Notebook on a nanobody against a SpoIIAA-like protein

The target was a SpoIIAA-like protein from Gammaproteobacteria; the chain modelled may be a single domain of it.

Target sequence: MIKHQVTFREQGFFELTFIGEVTIDEVIRVYSSCFEHPDFRLGSSYLCDYRRGFPNVDLRDMETLASFAQKITQFATRKYRIAALAQNPLELEFFEIWRQFSVRIANEEFETFSDYEQAVKWLTQ

The binder was a nanobody of 113 residues, numbered here straight along the chain rather than by an antibody scheme.

Starting binder sequence: QVQLQESGGGLVQPGGSLRLSCAASGTTLSDLSNGWYRQAPGKERELVASIGYLDITRYAESVEGRFTISRDNVKNTLYLQMNSLKPEDTAMYYCRDHIRKSWGQGTQVTVSS

The two are predicted to dock like this:
């Protein structure tokens, strides 16, 4: 049973809602479902909502995610944005570590937010 | 630009098996996401199976356990092994490259006694 949700919002971004512990396979699977979506375009932006979820990934998993992101950007002609939405301090610390990995990914902009409306404003500017 | 050509469809009895192939040309299949879809008369096209990065697969509930998606990077071909076929599997089957948003022309699968 799929516990994570994918929604394409009318403002033009994918909202990924994660529930519970989130493994590397689940992250890849959720992003891959976006590629199947009729509204998917290269350069799509994402709101990753972890307010009800918690990443369970280690440093090797982060390397795999970076490789995944780099393959996606090979097809993109413009920057895409990923907003991580989290309220738990441990998750915010996790995403700060991810930010350090993300600098190696061309055409990806990454930011962390605790407020939904601020995340959406950043994704759509 | 990728061009996709499906083959391997046909008429088969219930309980039978077929293996569909989707040959890609013009460029290689994306290793990010590819899929098989089907469309029965009067129905919407629906996802049957997908294969993504690191060969992570997904299946429609109606085919899970009976169908297997795979790909062969050397032959630049996407496959769908269909076992234990049922009359409700009758449809035109299409392959897709999700990243390039490309479709094949389809191959007919008919399951009938």
């Amino acid at each position: 049973m799929i516990k994570h949700q994918v929604t394409f919002r009318e403002q033009g971004f994918f909202e990924l809602t994660f529930i519970g512990e989130v493994t590397i396979d689940e992250v890849i699977r959720v992003y891959s479902s976006c590629f199947e979506h009729p509204d998917f375009r290269l350069g799509s932006s994402y709101l990753c909502d972890y307010r009800r979820g918690f990443p369970n990934v280690d440093l090797r998993d982060m390397e795999t995610l970076a490789s995944f992101a780099q393959k996606i950007t090979q097809f993109a002609t413009r920057k895409y944005r990923i907003a991580a939405l989290a309220q738990n301090p441990l998750e915010l610390e996790f995403f700060e570590i991810w930010r350090q990995f993300s600098v190696r990914i061309a055409n990806e902009e990454f930011e962390t937010f605790s407020d939904y409306e601020q995340a959406v404003k950043w994704l759509t500017q | 630009q990728v061009q996709l050509q499906e083959s391997g469809g046909g008429l088969v009895q219930p309980g039978g098996s077929l293996r569909l192939s989707c040959a890609a040309s013009g460029t290689t299949l994306s290793d990010l996401s590819n899929g098989w879809y089907r469309q029965a008369p009067g129905k919407e096209r629906e996802l049957v199976a997908s294969i993504g990065y690191l060969d992570i697969t997904r299946y429609a509930e109606s085919v899970e356990g009976r169908f297997t998606i795979s790909r062969d990077n050397v032959k630049n071909t996407l496959y769908l092994q269909m076992n234990s076929l049922k009359p409700e599997d009758t449809a035109m089957y299409y392959c897709r490259d999700h990243i390039r948003k490309s479709w094949g022309q389809g191959t007919q699968v008919t399951v009938s006694s």

The binding effects reported here are plausible but are predictions only, and the structures are computed models too; nothing was measured.

In the starting model, all three binding loops of the nanobody lay against target helices and a neighboring target loop. From CDR1, binder Leu32 sat among target Phe68, Lys71, Ile72 and Phe75, binder Asp31 formed a salt bridge with target Lys71, and binder Ser33 rested on target Phe35. From CDR2, binder Ile56 covered target Asp25, Ile28 and Arg29, while binder Leu54 touched target Ile28. Binder Tyr53 lay on target Ile28, Phe68 and Lys71. Binder Ser50 hydrogen-bonded to target Glu36, and binder Arg58 made a salt bridge with the same residue. From CDR3, binder His98 contacted target Phe35 and Glu36, and binder Ile99 reached target Phe35, Phe40, Leu42 and Phe75. Binder Lys101 hydrogen-bonded to the target backbone at Pro38 and Phe40, with its positive charge close to that of target Arg41. The surface was thus a greasy patch edged with charge.

The first step tested Ser33Thr in CDR1, within the binding region of the binder. The mutation was predicted to disfavor binding to the target strongly, so the starting design stayed the current lead. Ser33 had rested on target Phe35, and the model could not place Thr33 reliably. Threonine keeps the hydroxyl but adds a methyl group, so the extra bulk may have been unwelcome here.

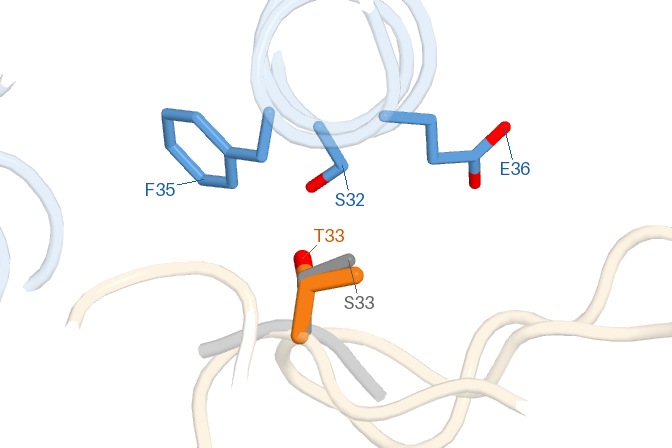
Ser33Thr in the binder, with the old side chain in gray, the new one in orange, and target Ser32, Phe35 and Glu36 in blue. In every panel, a dashed line is a polar contact in that particular model; the text goes by what most predictions agree on, which may be fewer bonds.

The next step paired Arg58Asp in CDR2 with Arg96Lys in CDR3. Relative to the current lead, the pair was predicted to leave the association with the target essentially unaltered, and the starting design was kept. Arg58 had paired with target Glu36; Asp58, now negative like that glutamate, had no steady target contact. Residue 96 had none before or after. The contacts don't explain why losing a salt bridge cost so little in the prediction.

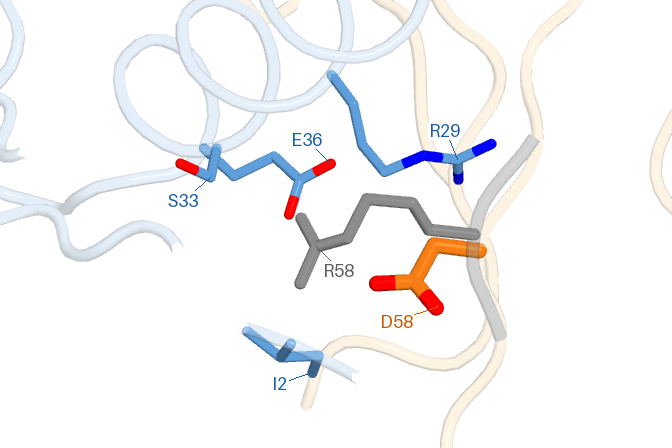
Arg58Asp in the binder, with target Ile2, Arg29, Ser33 and Glu36.

Ser30Leu, in CDR1, was then tried alone. The thing to know about this mutation is that it was predicted to leave the interaction with the target about as it was, and it was not carried forward. Neither Ser30 nor Leu30 made a steady target contact. Elsewhere, binder Leu32 lost its contact with target Phe75, and binder Tyr53 lost its contact with target Lys71. A larger greasy side chain evidently gains little if it finds no target surface to cover.

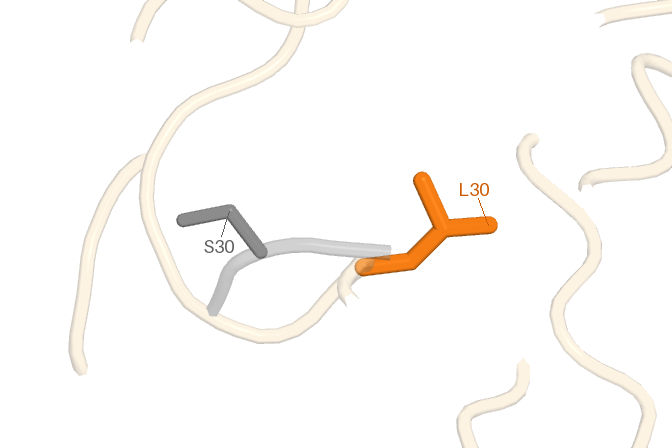
Ser30Leu, with the old binder laid onto the new pose; no target residue is close enough to be drawn.

The following step combined Leu32His in CDR1 with Ile99Gln in CDR3. After these mutations, the binder was predicted to show a large loss in affinity relative to the current lead, which remained the starting design. Leu32 had packed against target Phe68, Lys71, Ile72 and Phe75, and Ile99 against target Phe35, Phe40, Leu42 and Phe75. The modelled positions of both replacements were too uncertain to read. Both are more polar than the residues they replaced, a likely poor match for these greasy surroundings, though the two effects cannot be separated.

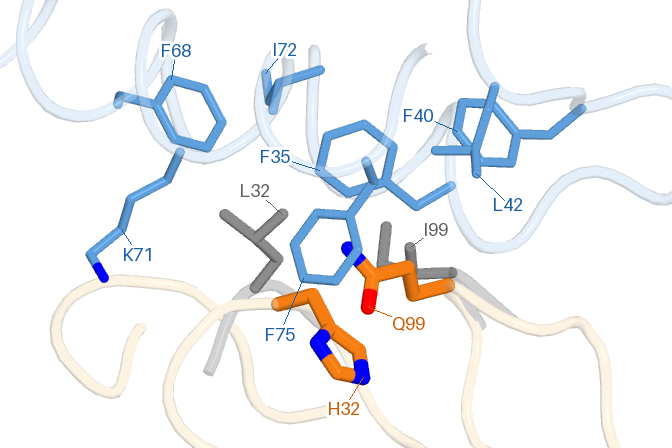
Leu32His and Ile99Gln, with the variant laid onto the earlier design's pose, near target Phe35, Phe40, Leu42, Phe68, Lys71, Ile72 and Phe75.

Consider next His98Val, Ile99Phe and Lys101Ile, all in CDR3. Relative to the current lead, the affinity of this binder for the target was predicted to be much lower, and the starting design was retained. His98 had touched target Phe35 and Glu36, Ile99 had filled the greasy patch, and Lys101 had hydrogen-bonded to the target backbone at Pro38 and Phe40. None of the new side chains had a trustworthy position. Isoleucine at 101 cannot make a side-chain hydrogen bond, which may have contributed, but no single mutation can be blamed.

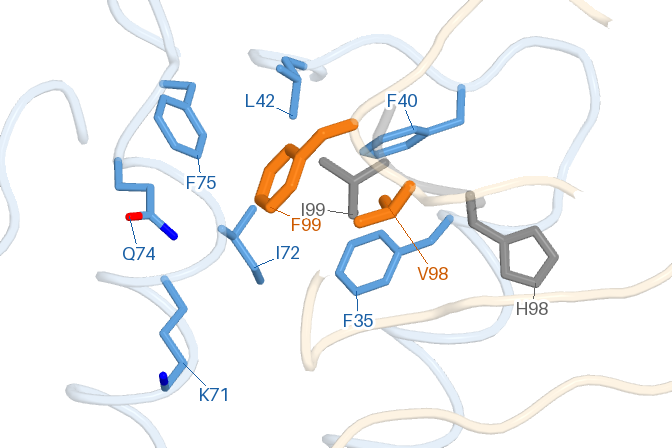
Ile99Phe and His98Val, with target Phe35, Phe40, Leu42, Lys71, Ile72, Gln74 and Phe75.

Ser33Ile in CDR1, Ile56Leu in CDR2 and His98Asn in CDR3 came together in the next step. These changes within the binding region were predicted to have a neutral influence on binding to the target, and the lead did not change. Ile33 touched target Ser32 and Glu36 as well as Phe35. Leu56 kept the contacts of Ile56 with target Asp25, Ile28 and Arg29. Asn98 made only slight contact with target Phe35, Glu36 and Phe40. The wider reach at 33 may have been offset by the weaker hold at 98.

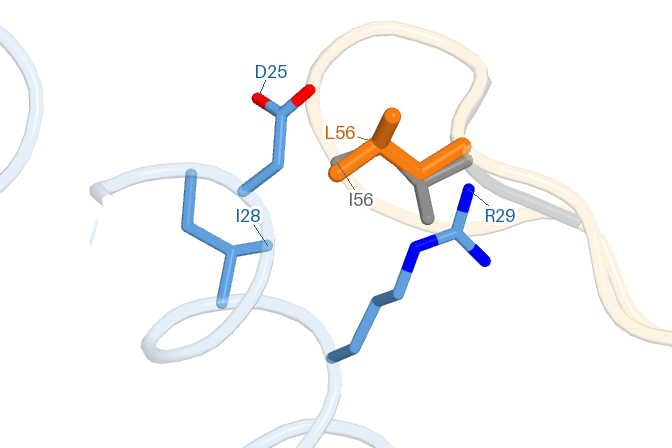
Ile56Leu in the binder, beside target Asp25, Ile28 and Arg29.

The next trio was Ser30Asn in CDR1, Tyr53Ile in CDR2 and Arg96Ile in CDR3. Relative to the current lead, it was predicted to weaken the association with the target, and the starting design stood. Tyr53 had lain across target Ile28, Phe68 and Lys71, whereas Ser30 and Arg96 had made no steady contact. The model settled on no clear position for any of the three replacements. Isoleucine lacks the aromatic ring of tyrosine, a possible reason for the loss, but the trio was not taken apart.

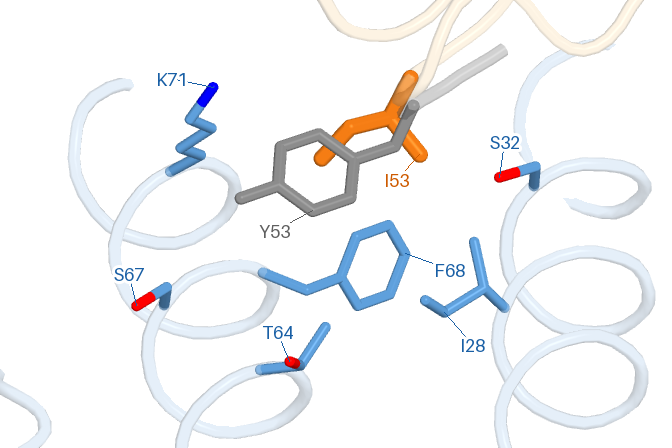
Tyr53Ile in the binder, with target Ile28, Ser32, Thr64, Ser67, Phe68 and Lys71.

Ile56Leu in CDR2 was then combined with His98Asn and Ile99Leu in CDR3. The thing to know about this combination is that it was predicted to strengthen the interaction with the target, and it became the current lead. Leu56 covered the same three target residues as Ile56. Asn98 kept target Phe35 but gave up Glu36, and Leu99 kept target Phe35, Phe40 and Phe75 but gave up Leu42. Binder Arg100 now contacted target Phe75, and binder Lys101 no longer sat close to the like charge of target Arg41. Easing that repulsion may have helped; the credit belongs to the set.

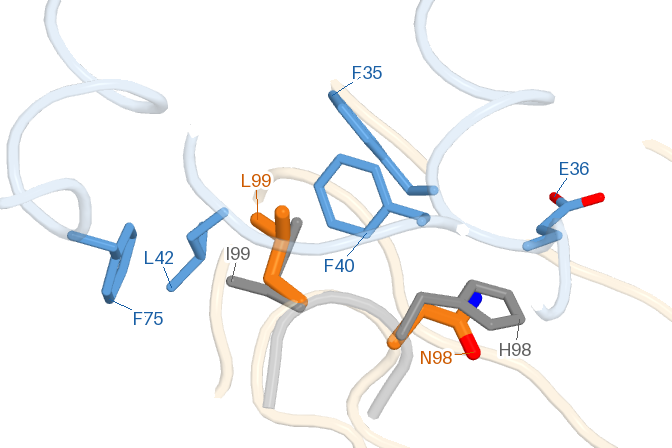
Ile99Leu and His98Asn, with target Phe35, Glu36, Phe40, Leu42 and Phe75.

Ser33Ile returned, this time alone on the new lead. After this mutation, the binder was predicted to show a large loss in affinity relative to the current lead, so serine stayed. Ser33 had rested on target Phe35, and Ile33 could not be placed with confidence. Isoleucine is larger and lacks the hydroxyl, and either difference may matter. The same mutation had sat in a neutral trio when residue 99 was still isoleucine, so its effect may depend on its neighbors.

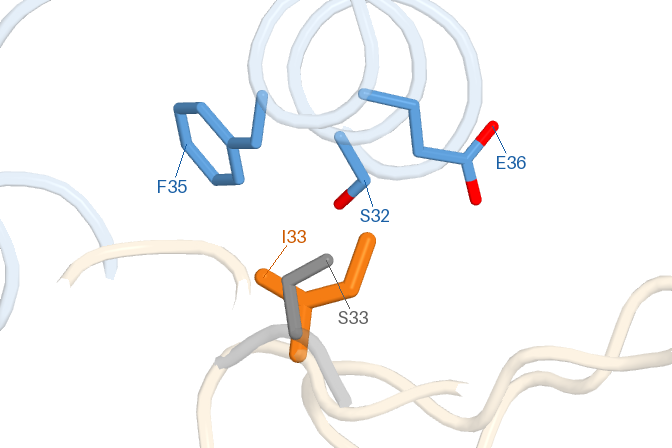
Ser33Ile in the binder, with target Ser32, Phe35 and Glu36.

Consider Ser50Asn with Leu56Phe, both in CDR2. Relative to the current lead, the affinity of this binder for the target was predicted to be far lower, and neither mutation was kept. Ser50 had hydrogen-bonded to target Glu36, while Leu56 had covered target Asp25, Ile28 and Arg29. The model offered no firm position for either new side chain. Both are larger than their predecessors, so crowding is a fair suspicion but not an established cause.

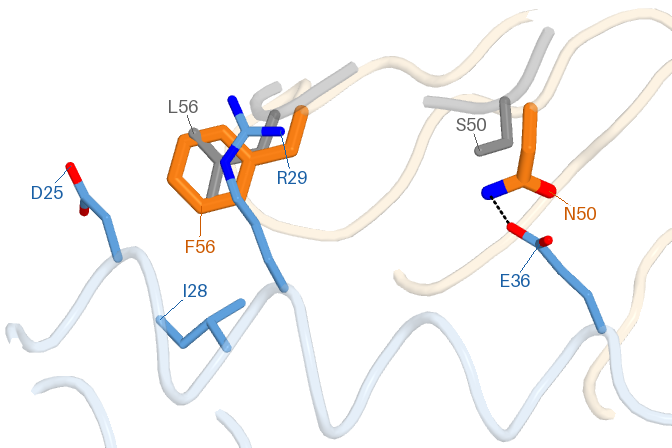
Leu56Phe and Ser50Asn, with target Asp25, Ile28, Arg29 and Glu36.

The next step joined Leu56Asp in CDR2 to Lys101Tyr in CDR3. Within the binding region of the binder, this pair was predicted to disfavor binding to the target, and the lead was unchanged. Asp56 only grazed target Arg29, losing Asp25 and Ile28, and the backbone hydrogen bond from binder Thr57 to target Arg29 disappeared. Tyr101 did find contacts, touching target Phe40, Arg41 and Leu42 and hydrogen-bonding to the backbone of Leu42. Those gains apparently did not make up for a small charged residue where a greasy one had been.

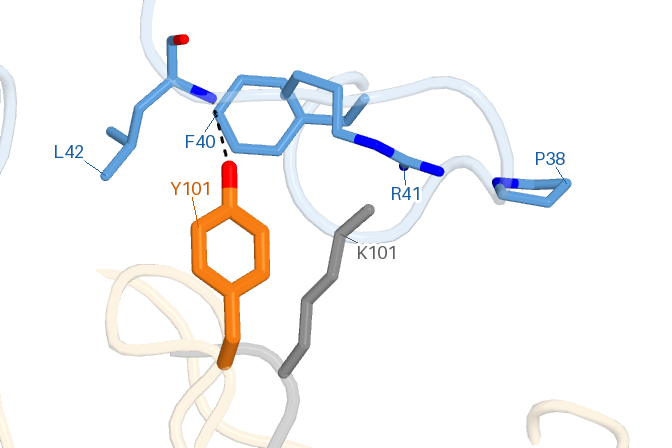
Lys101Tyr in the binder, with target Pro38, Phe40, Arg41 and Leu42.

Ser33Glu in CDR1, Arg58Ser in CDR2 and Leu99Ile in CDR3 followed. Relative to the current lead, the trio was predicted to weaken the association with the target severely, and it was dropped. Glu33 touched target Ser32, Phe35 and Glu36, but put a negative charge near that glutamate. Ser58 lost the salt bridge to the same residue, and Ile99 kept only target Phe35, losing Phe40 and Phe75. Charge repulsion and lost greasy contact both fit the result; their shares are unknown.

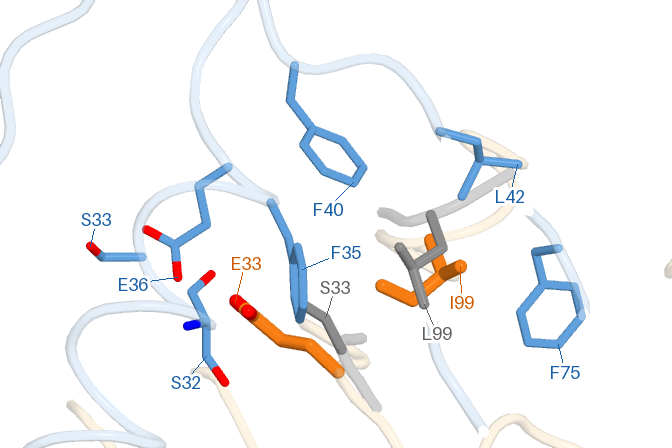
Leu99Ile and Ser33Glu, with target Ser32, Ser33, Phe35, Glu36, Phe40, Leu42 and Phe75.

Tyr53Asn and Arg58Gly in CDR2 were tested with Leu99Gly in CDR3. The thing to know about these mutations is that together they were predicted to weaken the interaction with the target greatly, so the lead held. Before them, Tyr53 had covered target Ile28, Phe68 and Lys71, Arg58 had paired with target Glu36, and Leu99 had packed against target Phe35, Phe40 and Phe75. No replacement had a dependable pose. Glycine has no side chain to restore either the charge or the greasy contact, a plausible reason for the drop.

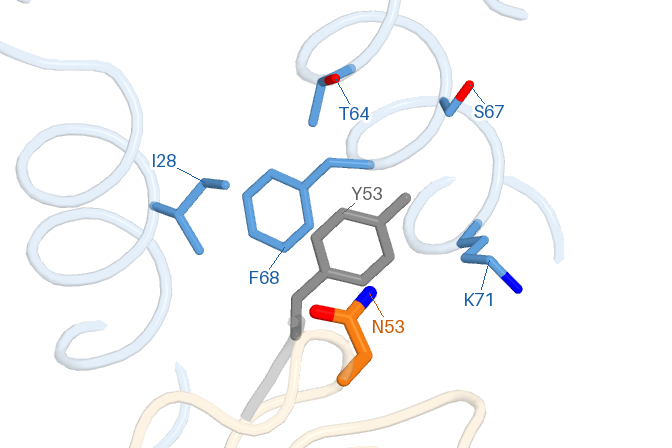
Tyr53Asn, with the variant laid onto the earlier design's pose, near target Ile28, Thr64, Ser67, Phe68 and Lys71.

Tyr53Ile in CDR2 came back with Arg96Met and Asn98His in CDR3. After these mutations, the binder was predicted to show a large loss in affinity relative to the current lead, which was kept. Tyr53 had covered target Ile28, Phe68 and Lys71, Asn98 had rested on target Phe35, and Arg96 had made only marginal contact with target Phe35 and Glu36. The new side chains could not be located reliably. Loss of the aromatic ring at 53 may again have mattered, but the bundle leaves that open.

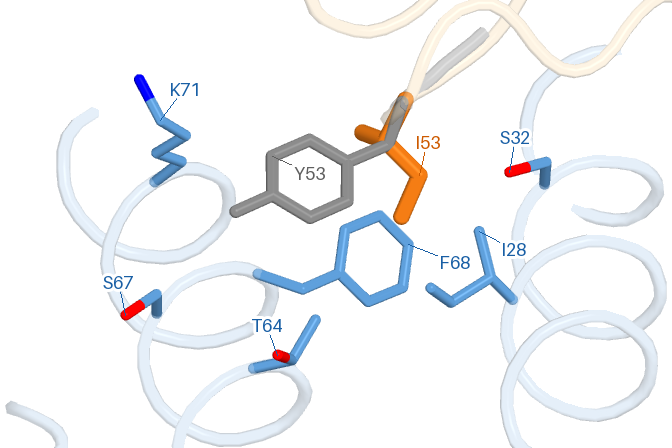
Tyr53Ile, with the variant laid onto the earlier design's pose, near target Ile28, Ser32, Thr64, Ser67, Phe68 and Lys71.

Consider Leu32Val and Ser33Thr in CDR1 with Leu56Val in CDR2. Relative to the current lead, the affinity of this binder for the target was predicted to be much lower, and the lead stayed in place. Leu32 had filled the space among target Phe68, Lys71, Ile72 and Phe75, and Leu56 had covered target Asp25, Ile28 and Arg29. None of the three new residues was placed convincingly. Valine is greasy but shorter than leucine, so it may have filled these sites less well. Thr33 had also fared poorly alone on the starting design.

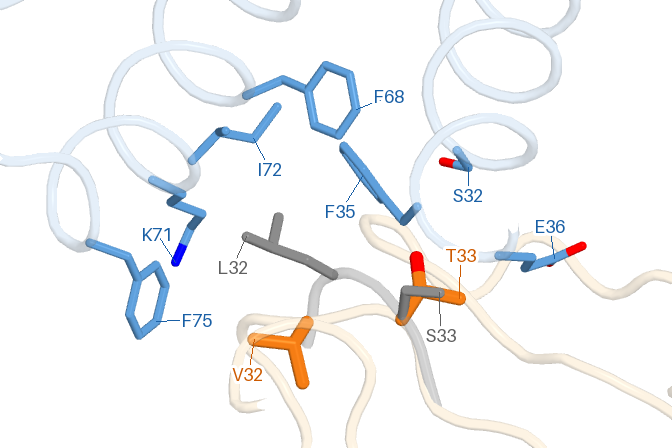
Leu32Val and Ser33Thr, with the variant laid onto the earlier design's pose, near target Ser32, Phe35, Glu36, Phe68, Lys71, Ile72 and Phe75.

Leu56Tyr and Thr57His, neighbors in CDR2, were changed together. Within the binding region of the binder, the pair was predicted to disfavor binding to the target, and it was set aside. Tyr56 packed against target Arg29 and hydrogen-bonded to it, but no longer covered Asp25 or Ile28. His57 lacked the backbone hydrogen bond that Thr57 had made to target Arg29. Binder Leu99 gained target Leu42. One new polar contact probably did not repay the greasy cover and backbone bond that were lost.

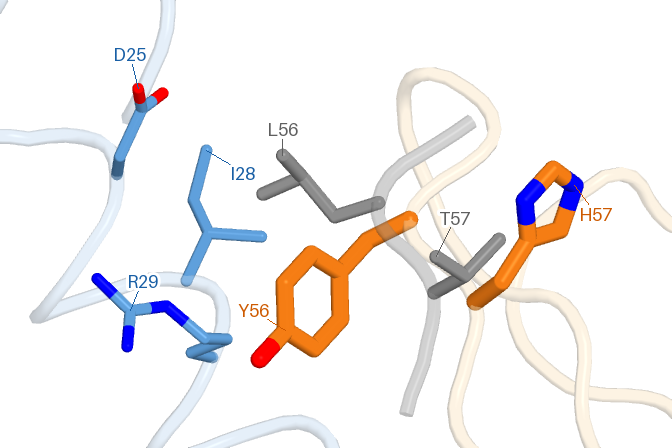
Leu56Tyr and Thr57His, with target Asp25, Ile28 and Arg29.

Gly52Ala, in CDR2, was tried by itself. Relative to the current lead, it was predicted to strengthen the association with the target, and it was carried forward as the new lead. Gly52 had made no steady target contact; Ala52 just reached target Ser32. Binder Lys101, in CDR3, also gained contact with target Phe40. The added methyl group may supply a little useful surface, though such small contact changes explain the gain only in part.

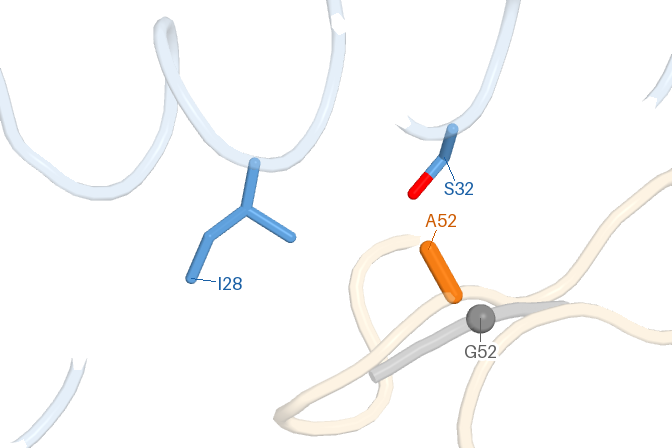
Gly52Ala in the binder, with target Ile28 and Ser32.

Arg58Lys in CDR2 and Lys101Gln in CDR3 were then added together. The thing to know about this pair is that it was predicted to strengthen the interaction with the target, and it became the current lead. Lys58 kept the salt bridge to target Glu36. Gln101 kept the side-chain hydrogen bond to the backbone of target Phe40, though it lost the packing on that residue. Gln101 is also uncharged, which may suit a site near target Arg41. The contacts don't show which mutation brought the gain.

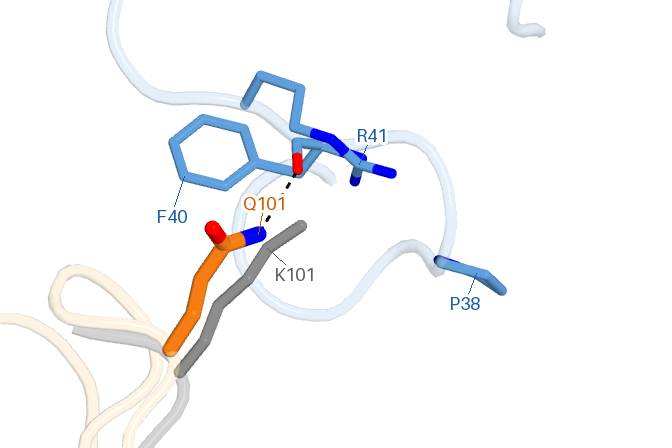
Lys101Gln in the binder, with target Pro38, Phe40 and Arg41.

This was the best design overall, with a large predicted improvement over the start. It carried Gly52Ala, Ile56Leu, Arg58Lys, His98Asn, Ile99Leu and Lys101Gln.

Final binder sequence: QVQLQESGGGLVQPGGSLRLSCAASGTTLSDLSNGWYRQAPGKERELVASIAYLDLTKYAESVEGRFTISRDNVKNTLYLQMNSLKPEDTAMYYCRDNLRQSWGQGTQVTVSS

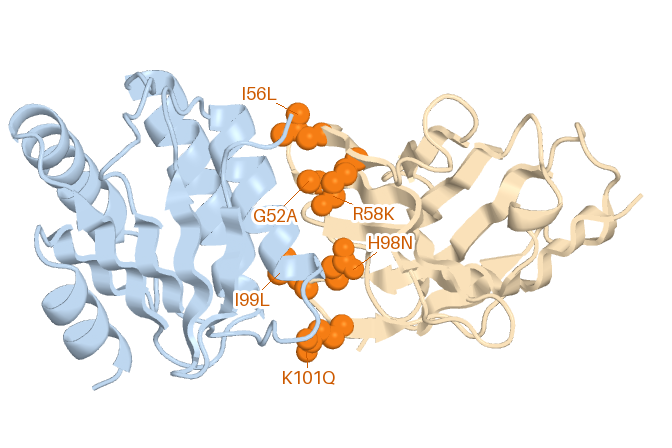
The whole final complex, with the target in pale blue, the binder in pale orange, and the side chains that differ from the start as orange spheres.

Taken together, the predictions favor a binder that covers the target's greasy patch closely and meets its charged edge with matching partners. At binder position 32, they favor leucine among target Phe68, Lys71, Ile72 and Phe75; histidine and valine appeared only in losing combinations. At 99, leucine against target Phe35, Phe40 and Phe75 belonged to the improved set, while glutamine, phenylalanine and glycine, and a return to isoleucine, all came in losing ones. At 56, leucine over target Asp25, Ile28 and Arg29 looks the best choice seen; aspartate, phenylalanine, valine and tyrosine each accompanied a loss. Tyrosine at 53 is worth keeping, since both isoleucine and asparagine arrived with losses, though never alone.

Position 33 favors small serine beside target Phe35. Threonine on the starting design and isoleucine on a later lead each lost heavily alone, although isoleucine was tolerated in one earlier combination. Alanine at 52 has the clearest support of the gains, having been tested alone.

For the polar contacts, the final model keeps Asp31 paired with target Lys71, Ser50 bonded to target Glu36, and the Thr57 backbone bonded to target Arg29. A positive residue at 58 suits target Glu36, but aspartate there was neutral in one pair, so that salt bridge may not be essential. At 101, an uncharged side chain able to hydrogen-bond to the backbone of target Phe40 looks favorable, with glutamine's own share unproven. Asparagine at 98 is acceptable within the improved set. What to avoid, on this evidence, is bulk at 33, polar or undersized residues in the greasy sites, and negative charge facing target Glu36 without some compensating gain.